# Reworking a helical minibinder against a YbjN domain-containing protein

The target is a YbjN domain-containing protein from *Arcanobacterium*, and the sequence used here may be only one domain of it. The binder is a 64-residue minibinder that meets the target through its first two helices. Every structure and every binding outcome below was computed from predicted models; nothing was measured.

Target sequence: MAWFKKNKDTLTPSPVTIERVKQVFDNNEWTFDVDEERDNTLLTGFDGRFTVVRLIEESNILTIATYGTGAILPAERFGEALAWANNWNKETVFGTAHPHVDDDNDLIMNVDVSFPLEAGATDEQLERYVGLSVSLNVQAIDKYIEDLQIPQPEQNENE

Starting binder sequence: MKKRNNPEMVENMRKFREIIREIVEKHGLDDEESRKLFKSAFKRFLQAIFNGDDMDEFFKALRQ

Predicted structure:
């Protein structure tokens, strides 16, 4: 009689915790590591793209951020990247792209999405939020690389 | 369109962090020095992943 697995947490919104997010990863057989510096933060990768999943404790905001770090451009191309991001954000319902220029004048495209989950989420909702986010974030970075015709970086500092 | 998770990338990130910790301890780096080291090295680590570089060679160079 227990083959009808009904669980209140599955059908009723429950408080979101990082443990429930880890369960989403386990259910998908996804590998991740726990960040030692930031609370409630998982570090992982999808299609070679560094991805950070974080539950902001005080606000119960779940954030999924994917970084285009391998596709570094010189800061002089910031205007081009900004125009690309604006167009992507205008035409895409989900996954906000934004360029960032770091202290080395390296331009990196990042994509993130956040969910305000103070009211909780069902297991099905949480699975969908995480799964859709990582997929769309990687798509954005892939499209950015294609549209800006970003060459394969060859720059590695010896040693 | 479902994207593939990278277990190898996660494993390399663990190794990267372990090596950075070793360097910080060996050289007695303070918090600001440690943050700067991590930030610059992690960017290079992610570039190496993107380029498909030999990660054993990357880690060997990092340990210098």
């Amino acid at each position: 009689m227990a083959w009808f697995k009904k669980n209140k947490d599955t059908l009723t919104p429950s408080p979101v915790t990082i443990e429930r997010v880890k369960q989403v990863f386990d259910n998908n057989e996804w590998t991740f590591d726990v960040d030692e510096e930031r609370d409630n933060t998982l570090l992982t990768g999808f299609d070679g793209r560094f991805t950070v999943v974080r539950l902001i404790e005080e606000s119960n905001i779940l954030t999924i951020a994917t970084y285009g770090t391998g596709a570094i451009l010189p800061a002089e191309r910031f205007g081009e990247a900004l125009a690309w991001a604006n167009n992507w954000n205008k035409e895409t319902v989900f996954g906000t792209a934004h360029p960032h220029v770091d202290d080395d004048n390296d331009l990196i495209m990042n994509v993130d999405v956040s969910f305000p989950l103070e009211a909780g989420a069902t297991d099905e909702q949480l699975e969908r939020y995480v799964g859709l986010s990582v997929s769309l974030n990687v798509q954005a970075i892939d499209k950015y690389i294609e549209d800006l015709q970003i060459p394969q970086p060859e720059q590695n500092e010896n040693e | 369109m479902k994207k593939r998770n990278n277990p190898e990338m996660v494993e390399n990130m663990r190794k990267f962090r372990e090596i950075i910790r070793e360097i910080v301890e060996k050289h007695g780096l303070d918090d600001e020095e440690s943050r700067k080291l991590f930030k610059s090295a992690f960017k290079r680590f992610l570039q190496a992943i993107f380029n498909g570089d030999d990660m054993d060679e990357f880690f060997k160079a990092l340990r210098q």

The target site mixes acidic and greasy surface. One part is a loop running from E29 to E37, carrying W30, F32 and several acids, beside the strand residues L43 to F46 and the neighbouring D47. Another is a cluster of aspartates, D102, D103, D104 and D106. Between and around them lie F50, T69, G70, A71, I72 and I145, which offer mostly uncharged surface. In the starting model, the binder's first helix covered the loop and strand, while its second helix covered the aspartates and the greasy patch.

Each step below was built on the reference, meaning the best design so far, and compared with it.

## Step 1: F50L

This substitution, near the end of the binder's second helix, was computed to be neutral, so the reference kept F50. The phenylalanine had packed on target G70, I145, Q152 and P153. The leucine packed on G48 and G70 instead, and binder K39 lost its salt bridge with target D103. Leucine is smaller but still greasy, which may be why the swap was tolerated.

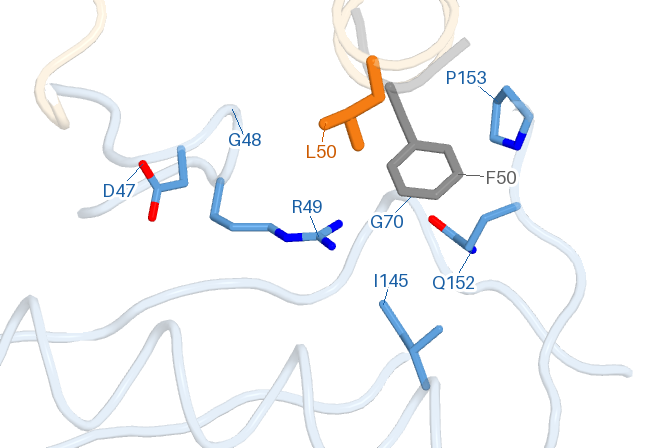
Close-up of F50L, with the old side chain gray, the new one orange and target residues including G48, G70, I145, Q152 and P153 blue. Throughout, dashed lines are the polar contacts of just the one model drawn; a bond that most other predictions lack is treated as absent in the text.

## Step 2: R44K

R44K, also on the second helix, was expected to bind about as well as the reference, and R44 stayed. Neither side chain made a steady contact with the target. The only change noted was at binder V10, which no longer packed on target D33. The substitution kept the positive charge at a position that did not touch the target, so a small effect is unsurprising.

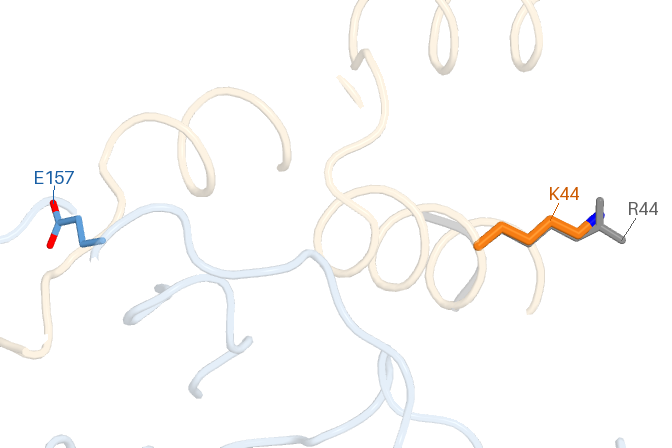
Close-up of R44K, with target residue E157 drawn.

## Step 3: M1S

At the binder's first residue, in the loop before the first helix, methionine was replaced by serine. The variant was predicted to strengthen binding, and S1 was carried forward into the reference. Neither M1 nor S1 made a steady contact with the target, so the contacts do not explain the gain.

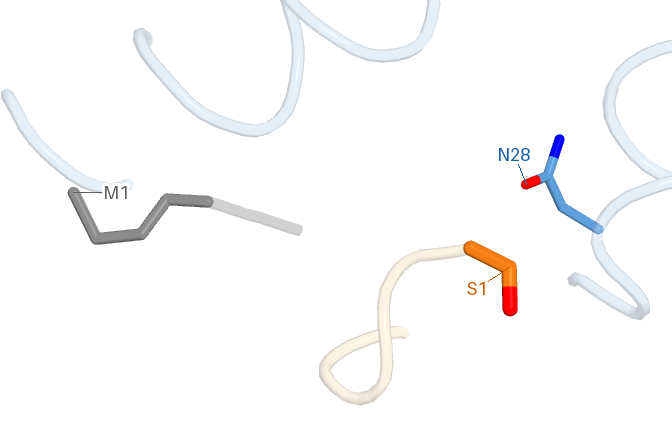
Close-up of M1S, with the old binder laid onto the new pose and target residue N28 drawn.

## Step 4: N5D, R17W, F42S and K43R

Two substitutions fell on each helix. Together they were computed to be strongly unfavorable, and the reference was unchanged. In it, N5 hydrogen-bonded to target T44 and to the backbone of T31 and G45, R17 formed a salt bridge with D33, F42 packed on F50, and K43 bridged D102, D104 and D106. The variant was not placed reliably on the target, so its new contacts cannot be read. N5D added a negative charge near an acidic site and R17W removed a positive one, a plausible handicap, but the step cannot say which substitution did the damage.

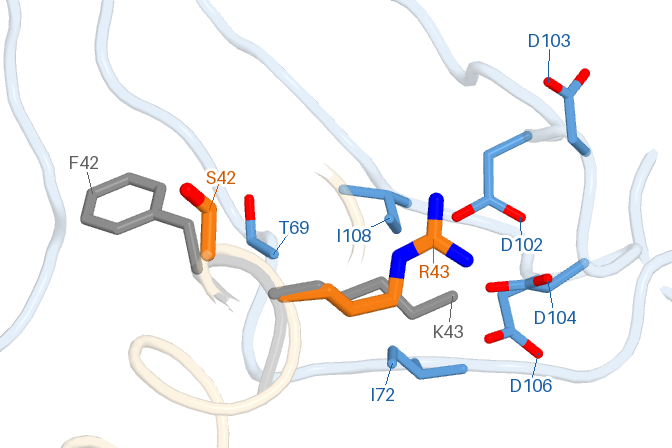
Close-up of K43R and F42S, with the variant laid onto the earlier design's pose and target residues including T69, D102, D104 and D106 drawn.

## Step 5: N5W, R17Y, I49L and N51F

This set put aromatic side chains at binder positions 5, 17 and 51 and exchanged one greasy residue for another at 49. It was expected to be a far weaker binder, and none of it was kept. Before the change, N5 supplied its hydrogen bonds to the T31 to G45 region, R17 paired with target D33, I49 packed on G48, and N51 made only slight contact with P153. Again the model gave no dependable placement. Tryptophan and tyrosine cannot replace the charge of R17 or the amide of N5, which may have contributed, though the four effects remain tangled.

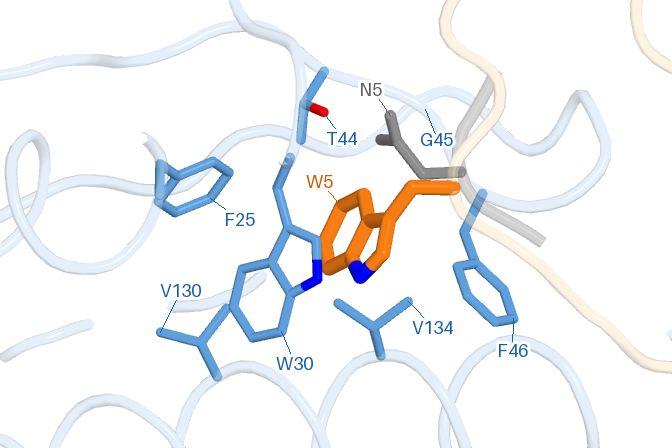
Close-up of N5W, with target residues including W30, T44, G45 and F46 drawn.

## Step 6: S1T, R17Q, Q47L and F50H

The combination was predicted to weaken binding greatly, leaving the reference as it was. T1 only brushed target S135. Q17 hydrogen-bonded to D33 and packed on E36, but the salt bridge made by R17 was gone. L47 packed on T69 as well as I72, a small gain in contact. H50 hydrogen-bonded to the backbone of G70 and packed on G70 and P153, giving up F50's packing on R49, A71 and I145. Binder I49 also lost its contact with G48. Losing a full charge at 17 and greasy surface at 50 could both have hurt; the step does not separate them.

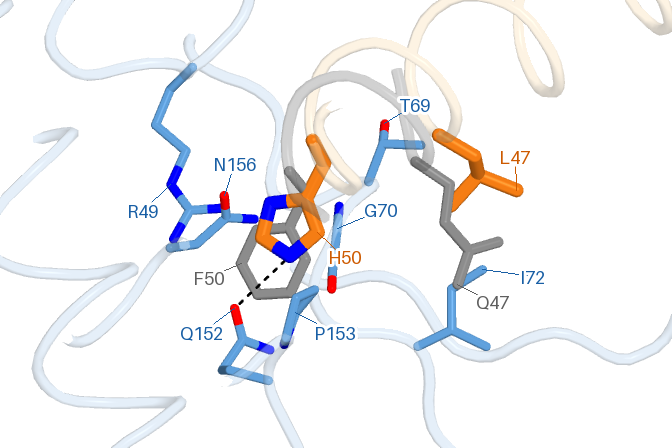
Close-up of F50H and Q47L, with target residues including G70, I72, Q152 and P153 drawn.

## Step 7: R4M, R21K and K43T

These three substitutions were computed to be highly unfavorable as a group, and the reference stood. M4 lost the side-chain salt bridge that R4 had made with target D47, although the backbone hydrogen bonds there remained. K21 kept the salt bridge with E36. T43 packed on I72 but made none of K43's salt bridges with D102, D104 and D106. Binder S40 gained a hydrogen bond to D104, while F50 lost its packing on A71 and I145. The likeliest reason is the loss of positive charge beside the aspartates, though R4M changed at the same time.

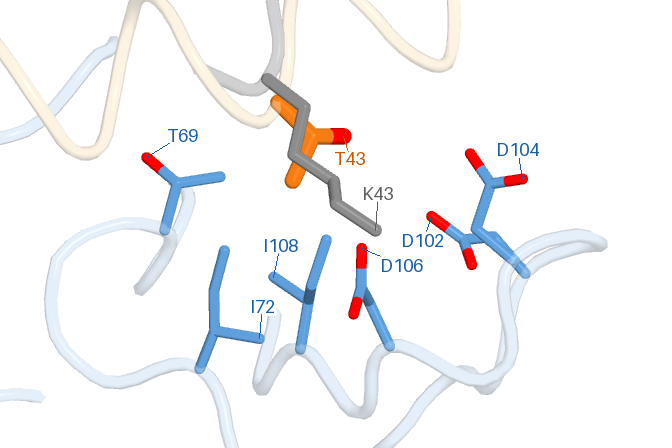
Close-up of K43T, with target residues including I72, D102, D104 and D106 drawn.

## Step 8: R4E, N6S and R17Q

All three substitutions were on the first helix, and the resulting design was expected to be a much weaker binder. The reference did not change. E4 kept backbone hydrogen bonds with target D47 but lost the salt bridge. S6 still bonded to the backbone of G45, D47 and G48, yet it no longer packed on F46 and D47 as N6 had. Q17 barely reached D33. Reversing the charge at 4 and removing it at 17 fits poorly with an acidic surface, but no single substitution can be blamed.

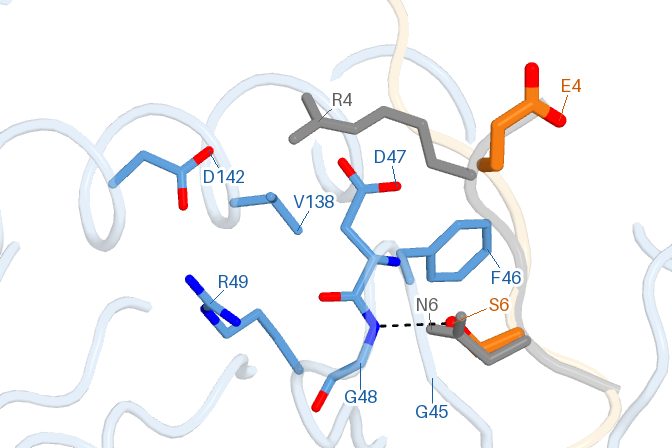
Close-up of N6S and R4E, with target residues including G45, F46, D47 and G48 drawn.

## Step 9: K3R, F38R, Q47I and I49V

One substitution was on the first helix and three were on the second. The set was predicted to strengthen binding, and all four were carried forward. K3 had made no steady contact, whereas R3 formed salt bridges with target D47 and D142 and packed on S135, V138 and Q139. R38 formed a salt bridge with E37, where F38 had touched nothing steadily. I47 packed on I72 just as Q47 had, and V49 made a lighter contact with G48 than I49. The new charge pairs are a reasonable explanation, but the gain belongs to the group.

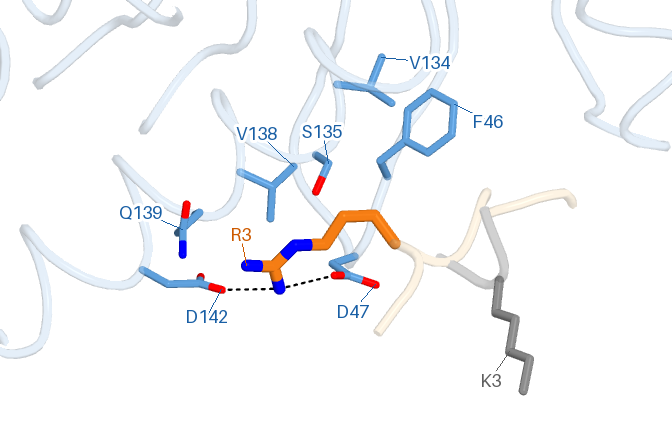
Close-up of K3R, with the old binder laid onto the new pose and target residues including D47, S135, V138 and D142 drawn.

## Step 10: N6Y, R38E, F42W and N51W

Taken together, these were computed to be neutral, and the reference kept its own residues. Y6 packed on target D47 but lost N6's hydrogen bonds to the G45 to G48 stretch. E38 lost the salt bridge with E37. W42 packed on F50, as F42 had. W51 gained the most, packing on G70, P151, Q152 and P153 and hydrogen-bonding to the backbone of G70. The new aromatic contacts may have offset the lost polar ones, but that balance is only inferred.

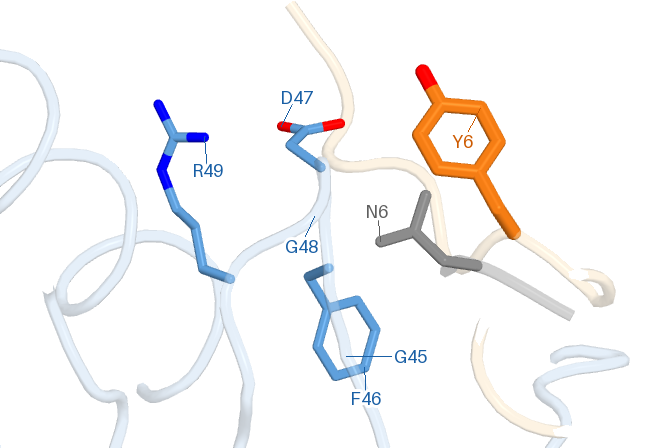
Close-up of N6Y, with target residues including G45, F46, D47 and G48 drawn.

## Step 11: N6F

Tested alone, N6F was predicted to weaken binding, and N6 stayed. The asparagine had hydrogen-bonded to the backbone of target F46, D47 and G48 and packed on G45, F46 and D47. The phenylalanine only grazed T31 and G45. Binder M9 shifted from G48 and R49 toward T44 and G45. Phenylalanine cannot form side-chain hydrogen bonds, which probably accounts for much of the loss.

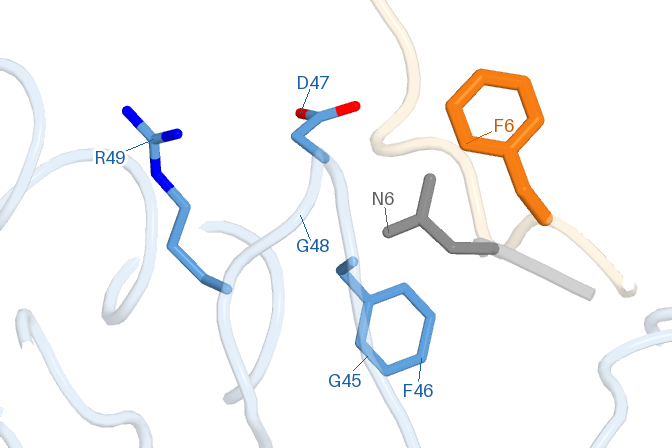
Close-up of N6F, with target residues including G45, F46, D47 and G48 drawn.

## Step 12: R38E

Also tested alone, R38E was expected to bind about equally well, so R38 was retained. The arginine's salt bridge with target E37 disappeared, and the new glutamate sat near that like-charged residue. An unfavorable charge swap with so little effect suggests that this contact contributed little.

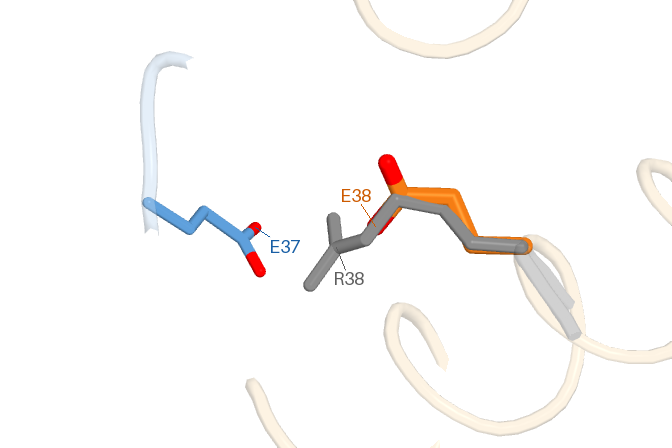
Close-up of R38E, with target residue E37 drawn.

## Step 13: K43N

K43N was computed to be strongly unfavorable on its own, and K43 remained in the reference. The lysine had formed salt bridges with target D102, D104 and D106. The asparagine kept a single hydrogen bond, to D102. Nearby, binder F50 lost its packing on A71 and I145, though it gained contact with G48. An uncharged side chain cannot balance several aspartates, the most likely reason for the large drop.

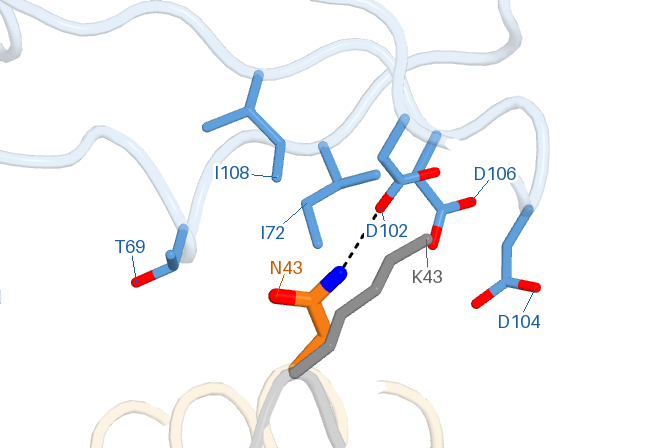
Close-up of K43N, with target residues including D102, D104 and D106 drawn.

## Step 14: R3Q, R17M and R21A

Each of these first-helix substitutions removed a positive charge. The variant was expected to be a weaker binder, and the reference was left alone. Q3 hydrogen-bonded to target S135 and packed on F46, S135 and V138, but R3's salt bridges with D47 and D142 were lost. M17 gave up the salt bridge with D33 and barely met L43. A21 made no steady contact, where R21 had only lightly touched E36. Less positive charge against an acidic site is a plausible cause, shared among the three positions.

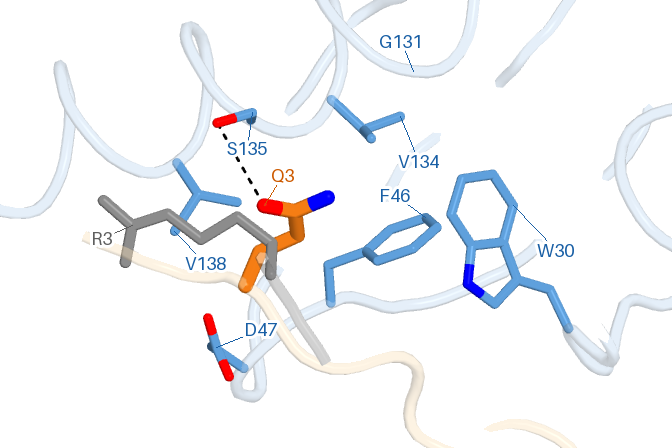
Close-up of R3Q, with target residues including F46, D47, S135 and V138 drawn.

## Step 15: F42Y, I47R and N51E

On the second helix, this trio was predicted to weaken binding by a large margin, and it was not adopted. Y42 still packed on target F50. R47 exchanged I47's packing on I72 for a salt bridge with D106. E51 made only slight contact with P153, much as N51 had. Binder F50 also lost its packing on A71 and I145. The loss of greasy contact around I72 may have outweighed the new charge pair, but the step does not isolate I47R.

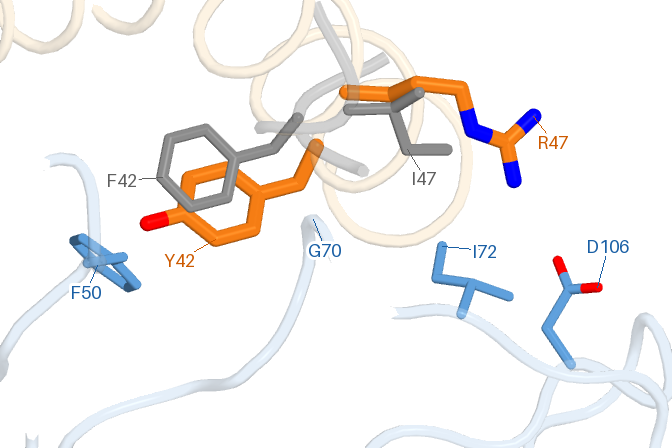
Close-up of I47R and F42Y, with target residues F50, G70, I72 and D106 drawn.

## Step 16: P7K, M9F and R14K

These three first-helix substitutions were computed to be favorable together, and all were carried into the reference. K7 only skimmed target E29 and T31, whereas P7 had packed on T31. F9 packed on T44, G45, G48 and F50, exchanging M9's contact with R49 for contact with the strand. K14 still packed on D33 but lost R14's salt bridge and hydrogen bond. Binder N6 gained packing on W30 and hydrogen bonds to T31. The broad, greasy ring of F9 may suit the strand surface, though the gain cannot be assigned to it alone.

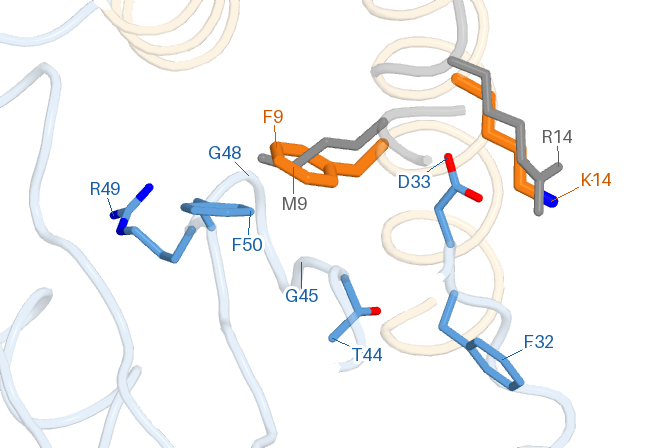
Close-up of M9F and R14K, with target residues including D33, T44, G45, G48 and F50 drawn.

## Step 17: K39R

This second-helix substitution was predicted to leave binding essentially unchanged, and K39 stayed. The lysine had formed a salt bridge with target D103, which the arginine barely touched. Both residues are positively charged, and losing the close pairing cost little in the prediction.

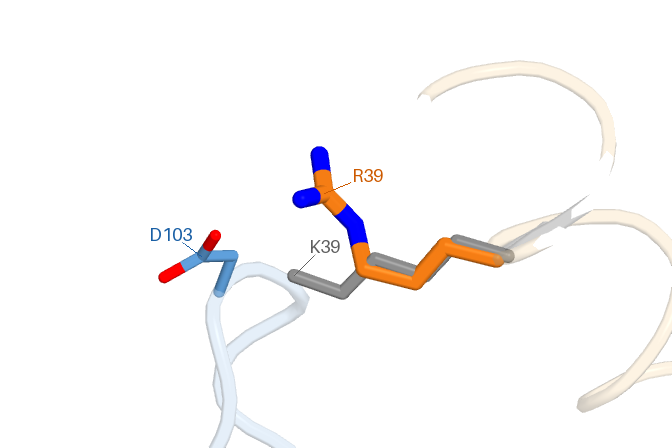
Close-up of K39R, with target residue D103 drawn.

## The final design

The best design was the reference reached at step 16. It carries M1S, K3R, P7K, M9F, R14K, F38R, Q47I and I49V, and it is predicted to be a far stronger binder than the start. In its final model, R3 pairs with target E29.

Final binder sequence: SKRRNNKEFVENMKKFREIIREIVEKHGLDDEESRKLRKSAFKRFLIAVFNGDDMDEFFKALRQ

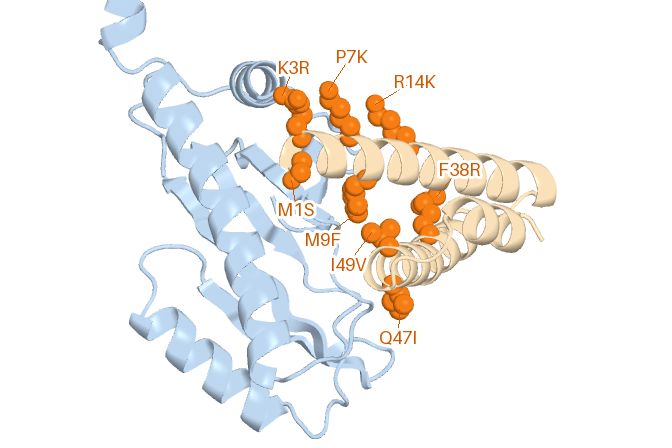
The whole final complex, with the target pale blue, the binder pale orange and the side chains that differ from the start shown as orange spheres.

## What this target wants from a binder

The clearest lesson is at binder position 43. The predictions favor a lysine facing target D102, D104 and D106: asparagine alone was costly, and threonine fell with its group. Arginine remains unresolved, because it was tried only in a mixed set without a reliable pose.

Position 6 favors a small polar side chain that can hydrogen-bond along the target's T31 and T44 to G48 region. Asparagine did this well, and phenylalanine alone was worse. Tyrosine appeared in a neutral group, so its own cost is unknown.

Position 17 probably favors arginine, facing D33. Every group that replaced it fell, but it was never tested alone. Positive charge at position 3 also looks useful, with the same caution. Not every salt bridge matters equally, however: losing those at 38 and 39 changed little.

Greasy contacts complete the interface. Position 47 seems to suit isoleucine against I72, and position 9 phenylalanine against the strand, although both arrived in groups. Position 50 accepts phenylalanine or leucine, while histidine was seen only in a failing set. At position 42, an aromatic ring packs on target F50, but its importance was not isolated.

The main things to avoid are removing the charge at 43 and replacing N6 with a purely greasy ring. Stripping positive charge from the first helix also looks risky. M1S is a useful reminder that a predicted gain can come without a visible contact to explain it.